# Tuning a nanobody against a DUF86 domain-containing protein

Target, a DUF86 domain-containing protein from Bacteria candidate phyla: MRIDRDRLHLLHIRDAIAKIEEYVQDTTFDEFADQGRTYDAIMLQFIVIGEAINDLSSQFKEQHAAVPWHKPVGMRNQIAHGYFDVKPDIVWQTIQENVPELKKHIEGLV

Starting nanobody (both chains numbered sequentially): QVQLQESGGGLVQAGGSLRLSCAASGSTFGIFLMGWYRQAPGKQREFVAISLRSVTFYAGSVKGRFTISRDNAKNTVYLQMNSLEPEDTAVYYCNVKVGLDEYWGQGTQVTVSA

Co-folded model of the target and the binder:
Amino acid sequence: MRIDRDRLHLLHIRDAIAKIEEYVQDTTFDEFADQGRTYDAIMLQFIVIGEAINDLSSQFKEQHAAVPWHKPVGMRNQIAHGYFDVKPDIVWQTIQENVPELKKHIEGLV
Amino acid sequence: QVQLQESGGGLVQAGGSLRLSCAASGSTFGIFLMGWYRQAPGKQREFVAISLRSVTFYAGSVKGRFTISRDNAKNTVYLQMNSLEPEDTAVYYCNVKVGLDEYWGQGTQVTVSA
């Protein structure tokens, strides 16, 4: 059923958010901006989130239009097509500001 | 359950190439992603490359030298490693996520000599 598949995608998003929170918990911006292991791990999770959102049914996203689906997909597109062009301070700002907003929405839907 | 069968590791001189493979079998319906991590002695396991749908993504240190590819019919992921450097020496682990369940291979040693 499409609803069962949408739930699986939501759970992937939730788990990816949790990984971002784990990775950033013990990381300073300066360490993050060095673009090492933690940076790559977080960038991977943004890819996972964006792909999971793209796999959600159109009907589901229309029913939950208050969720800013376009923001994580936009970040995924930038990372997938221009990894070295993505600015670490913009990604850091996204983690601090946009990820908690998405988390709140996703937790209400799972 | 999912079983992972890795192959392709070994000893190679700097500048050389290796190809790793990992076949997933068993309850493989719903494979979400397949990928590779590595762990060098005394270091934490780090992400190398993943294949998620048709999207691939690489760690910065391997981009341009390593290529991940996936045969969905065989549930097999490959890592072509070119221009190998001593810093690539590590145990390489296959990672597969099926639904919400995550599976890891036993690891294969890659050693790059100067």

All structures and binding effects here are computed, not measured.

## 1. L52V and F57L

Given L52V and F57L, this mutant is expected to bind far worse than its parent, the starting nanobody. In the parent's CDR2, L52 lies against target I47, V48 and E51, while F57 covers target M43, L44, I47, I79 and Y83. Shrinking both plausibly leaves this largely hydrophobic patch underfilled, but the mutant has no reliable pose to check.

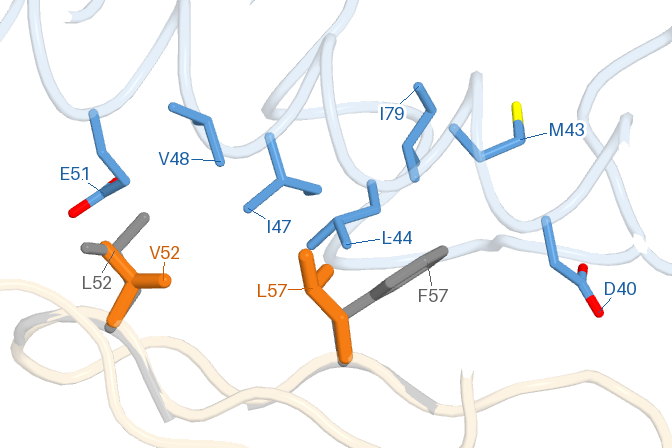
F57L and L52V overlaid on the parent's pose near target L44, I47 and V48, with old side chains gray, new ones orange and target residues blue. Throughout, dashed lines are the polar contacts of just the one model drawn; a bond that most other predictions lack is treated as absent in the text.

## 2. F32Y, F57Y and A59L

Compared with the parent, F32Y, F57Y and A59L are predicted to reduce affinity sharply. The swaps add hydroxyls to rings that met target H12 and the hydrophobic patch, plus bulk beside target D40. Burying a hydroxyl can be costly, but without a dependable pose I can't single out one swap.

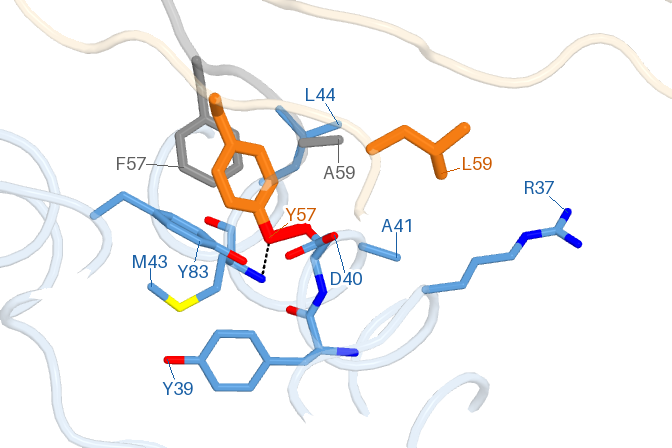
F57Y and A59L near target D40, M43, L44 and Y83.

## 3. R53A and A59L

I'd call R53A with A59L a predicted loser for binding. Alanine gives up R53's salt bridge to target D55, and L59 only grazes target D40, as A59 did. Binder G60 also loses its backbone hydrogen bond to target D40, and binder K63 its contact with target F84, so either swap could be responsible.

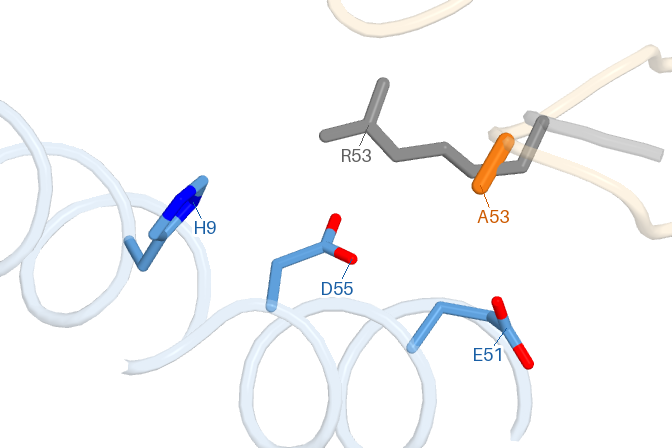
R53A near target E51 and D55.

## 4. L33W, I50L and L52N

With L33W, I50L and L52N, modelled affinity comes out far behind the parent's. Binder L33 only brushed target V48, I50 rested on target L44, and L52 covered target I47 and V48. No convincing pose emerges; crowding by tryptophan or a polar asparagine on a greasy surface could explain that.

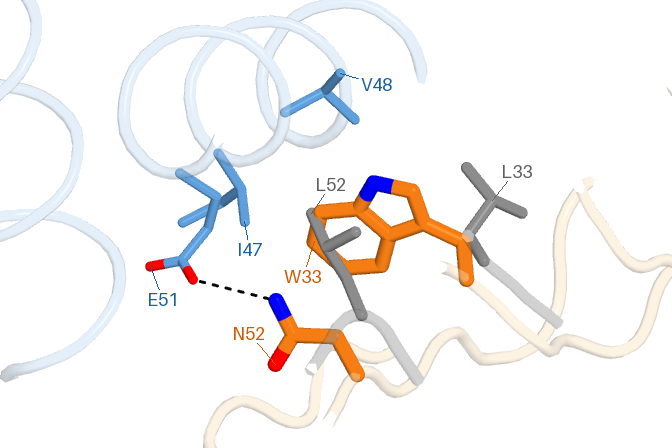
L52N and L33W near target I47, V48 and E51.

## 5. F57H

F57H amounts to a large predicted setback. This swap alone leaves no trustworthy pose, so binder position 57 clearly matters. Histidine keeps a ring but is smaller and more polar, probably a poor match for target M43, L44, I47 and I79.

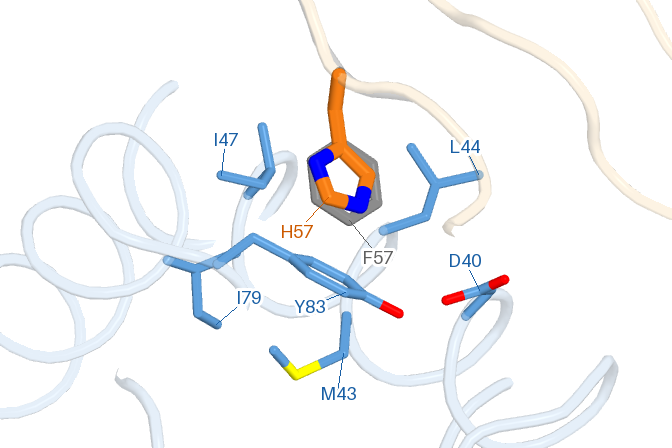
F57H overlaid on the parent's pose near target M43, L44, I47 and I79.

## 6. V55Y, F57W and G99A

Given V55Y, F57W and G99A, binding is expected to fall far short of the parent's. All three enlarge a contact residue: V55 met target E51, F57 the hydrophobic patch, and G99's backbone hydrogen-bonded to target H12. Overcrowding is my guess, since the mutant can't be placed reliably.

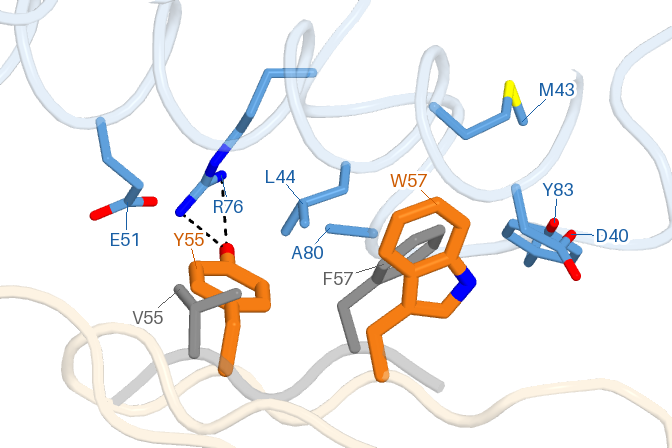
F57W and V55Y near target L44, E51, R76 and Y83.

## 7. F32Y, S54T and V55A

F32Y, S54T and V55A together are predicted to enhance affinity, making this the new parent. S54 had no steady partner, whereas T54 hydrogen-bonds to target E51 and R76, and binder residues 53 and 54 both gain backbone hydrogen bonds to that glutamate.

This network seems to outweigh some lost packing. Y32 keeps target H12 but leaves V48, A55 makes only glancing contacts, and binder F57 and K63 let go of target Y83 and F84, respectively.

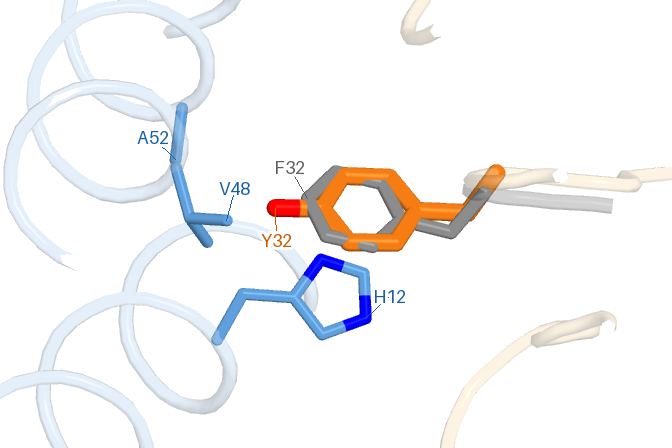
F32Y near target H12 and V48.

## 8. I50A and F57I

I'd call I50A with F57I a predicted winner, and both swaps carry forward. A50 mostly withdraws from target L44, while I57 keeps target M43, L44 and I47 and trades I79 for Y83. Binder F47 and A59 now settle against target D40, and L52 gains contact with target I47. The smaller pair may let the surfaces seat more closely; in this setting, position 57 needs no aromatic ring.

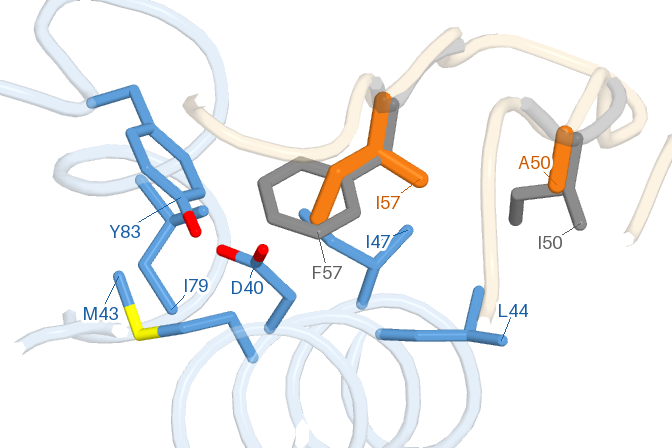
F57I and I50A near target M43, L44, I47 and Y83.

## 9. K97H

The computed affinity of K97H comes out far behind the parent's. K97, in CDR3, sits near target K19, so removing its positive charge might have relieved repulsion. H97 makes only faint contact with that lysine, and the contacts don't explain the loss.

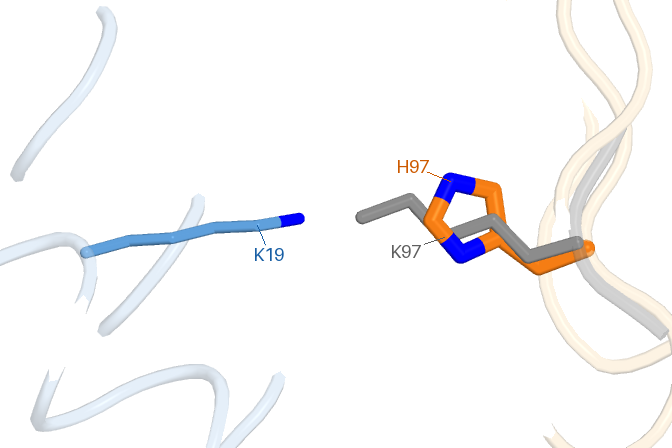
K97H beside target K19.

## 10. L52D and L100I

The prediction for L52D with L100I is a major setback. No credible pose remains. I suspect the aspartate, which puts a negative charge beside target E51 and against hydrophobic I47 and V48. However, L100I also reshapes the side chain that rested on target L8 and L11.

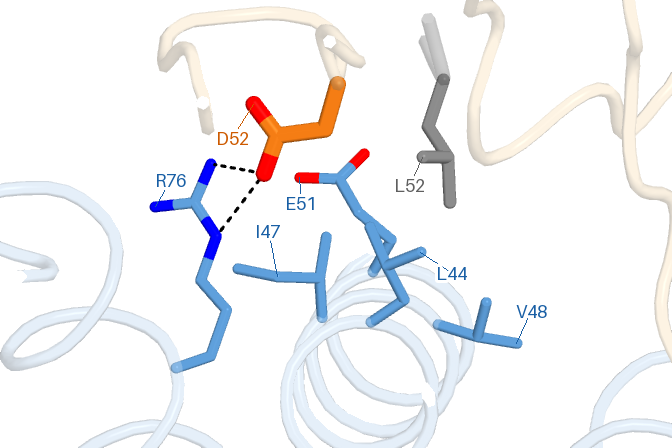
L52D near target I47, V48 and E51.

## 11. Y32F and L100S

Given Y32F and L100S, the mutant is expected to bind less well than the parent. F32 regains target V48, and binder E102 forms a salt bridge with target K19. Serine, though, only skims target L8 and H12. Losing leucine's hydrophobic contact with target L8 and L11 probably outweighs those gains.

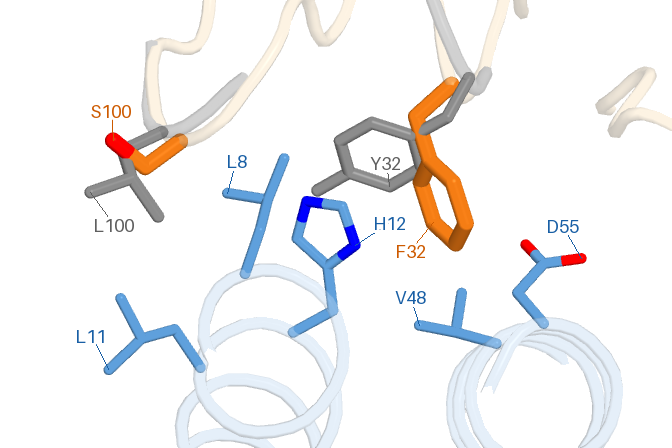
Y32F and L100S near target L8, L11, H12 and V48.

## 12. T54S

Compared with the parent, T54S is predicted to reduce affinity greatly. Serine keeps a hydrogen bond to target E51 but loses the backbone bond to it and the bond to target R76. Binder K63 also slips off target Y83. Threonine's extra methyl may hold the loop in a bonding geometry, and this reversal suggests S54T contributed to mutant 7's gain.

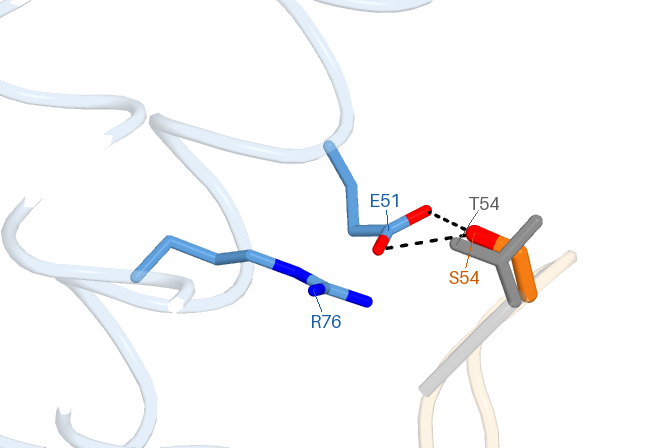
T54S beside target E51 and R76.

## 13. L33M and A55Y

I'd call L33M with A55Y a heavy loser in predicted binding. L33 lightly touched target L44 and V48, as A55 did target I47, E51 and R76. As in mutant 6, tyrosine at 55 comes with no dependable pose. It may be too bulky, though neither mutant isolates it.

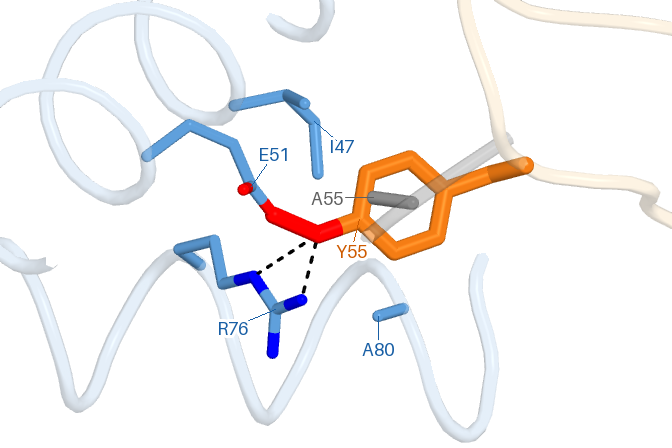
A55Y near target I47, E51 and R76.

## 14. L33I, A50L and Y58R

With L33I, A50L and Y58R, modelled affinity trails the parent's badly. The old residues made only marginal contact around target L44, V48 and Y83, and the new pose is uncertain. Leucine at 50 could undo the closer seating inferred for mutant 8, but the other swaps may matter too.

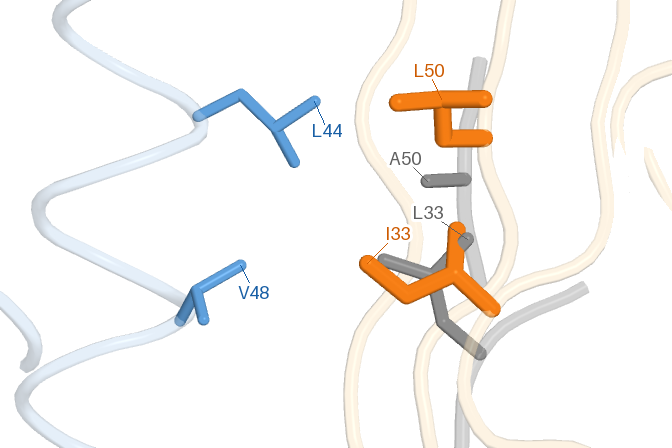
L33I and A50L near target L44 and V48.

## 15. F29M and A55Q

F29M with A55Q amounts to a neutral change in predicted binding, so the parent stays. Neither residue at 29 steadily engages the target. Q55 lies against target E51 and R76, suggesting there is room for a flexible polar side chain, though the added contact brings no evident benefit.

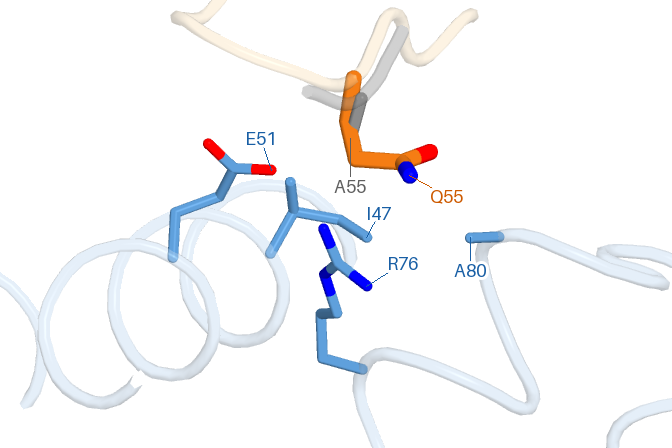
A55Q near target E51 and R76.

## 16. Y58E

Given Y58E, the mutant is expected to surpass the parent in binding, and it takes over as parent. Both tyrosine and glutamate merely brush target Y83, so direct contacts don't explain the gain. Longer-range electrostatics or a shift in loop conformation might.

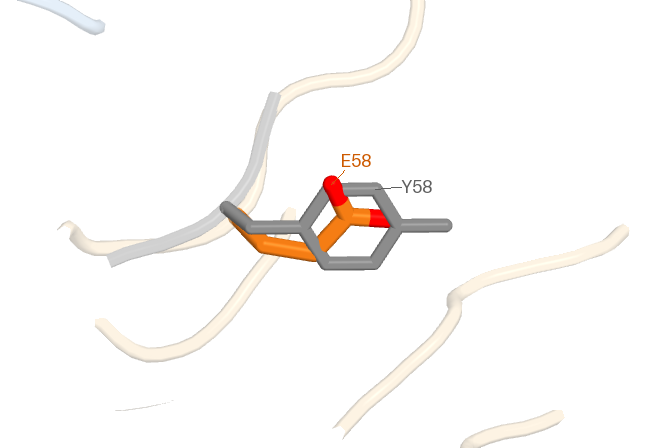
Y58E, with no target residue close enough to be drawn.

## 17. R53K

R53K is predicted to roughly preserve affinity, and the parent keeps arginine. Lysine retains the salt bridge to target D55 but drops the backbone hydrogen bond to target E51. Together with mutant 3, this suggests that positive charge is the useful feature here.

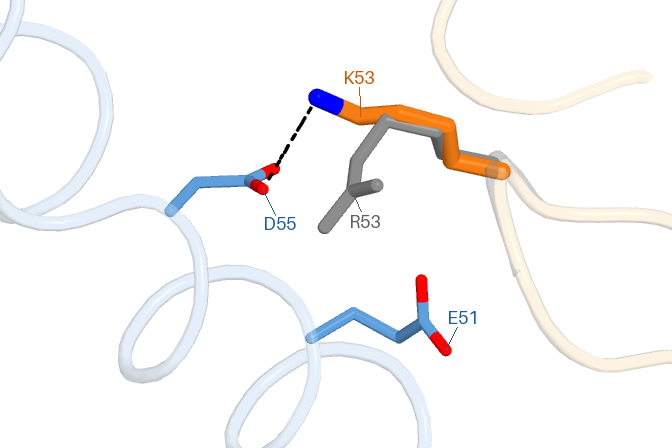
R53K near target E51 and D55.

## 18. Y32R, E58D and K97S

I'd expect Y32R, E58D and K97S to lose to the parent by a wide margin. They replace the ring against target H12 with a cation, shorten the acid near target Y83, and remove the lysine that mattered in mutant 9. With no reliable pose, their effects can't be separated.

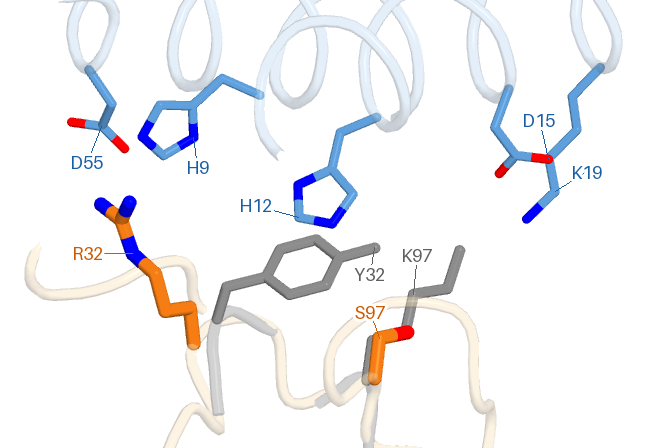
Y32R and K97S overlaid on the parent's pose near target H12, D15 and K19.

## What this target wants from a binder

The best design is mutant 16: QVQLQESGGGLVQAGGSLRLSCAASGSTFGIYLMGWYRQAPGKQREFVAASLRTATIEAGSVKGRFTISRDNAKNTVYLQMNSLEPEDTAVYYCNVKVGLDEYWGQGTQVTVSA

It carries F32Y, I50A, S54T, V55A, F57I and Y58E, has a confidently modelled interface, and is predicted to bind far better than the starting nanobody.

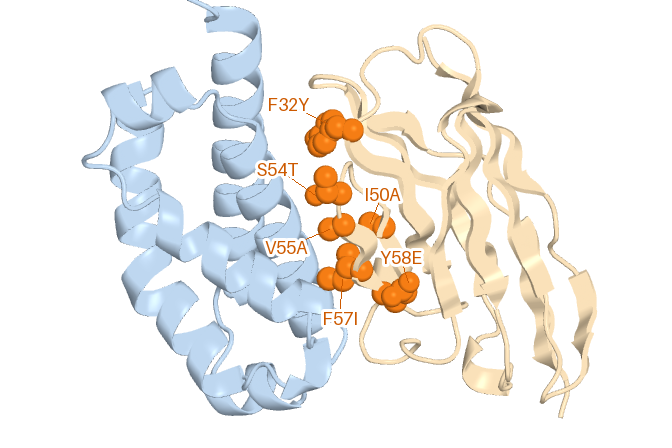
The final complex, with the target pale blue, the binder pale orange and side chains that differ from the start as orange spheres.

The predictions favor a hydrophobic CDR2 center, with L52 and I57 covering target M43, L44, I47, V48 and Y83, and a small A50 accompanying I57. Beside it they favor threonine at 54 to bond with target E51 and R76, and a cation at 53 for target D55.

Farther out, they favor an aromatic residue at binder 32 against target H12 and leucine at 100 against target L8 and L11. Binder K97 and E58 are preferred for unclear reasons. The framework contacts with target R37, D40 and F84 are present in the best design, but were never probed directly.

On the binder, the predictions argue against histidine at 57 or 97 and serine at 54. With less certainty, since the swaps came in combinations, they also discourage polar residues at 52 or 100, leucine at 50 or 59, and tyrosine at 55.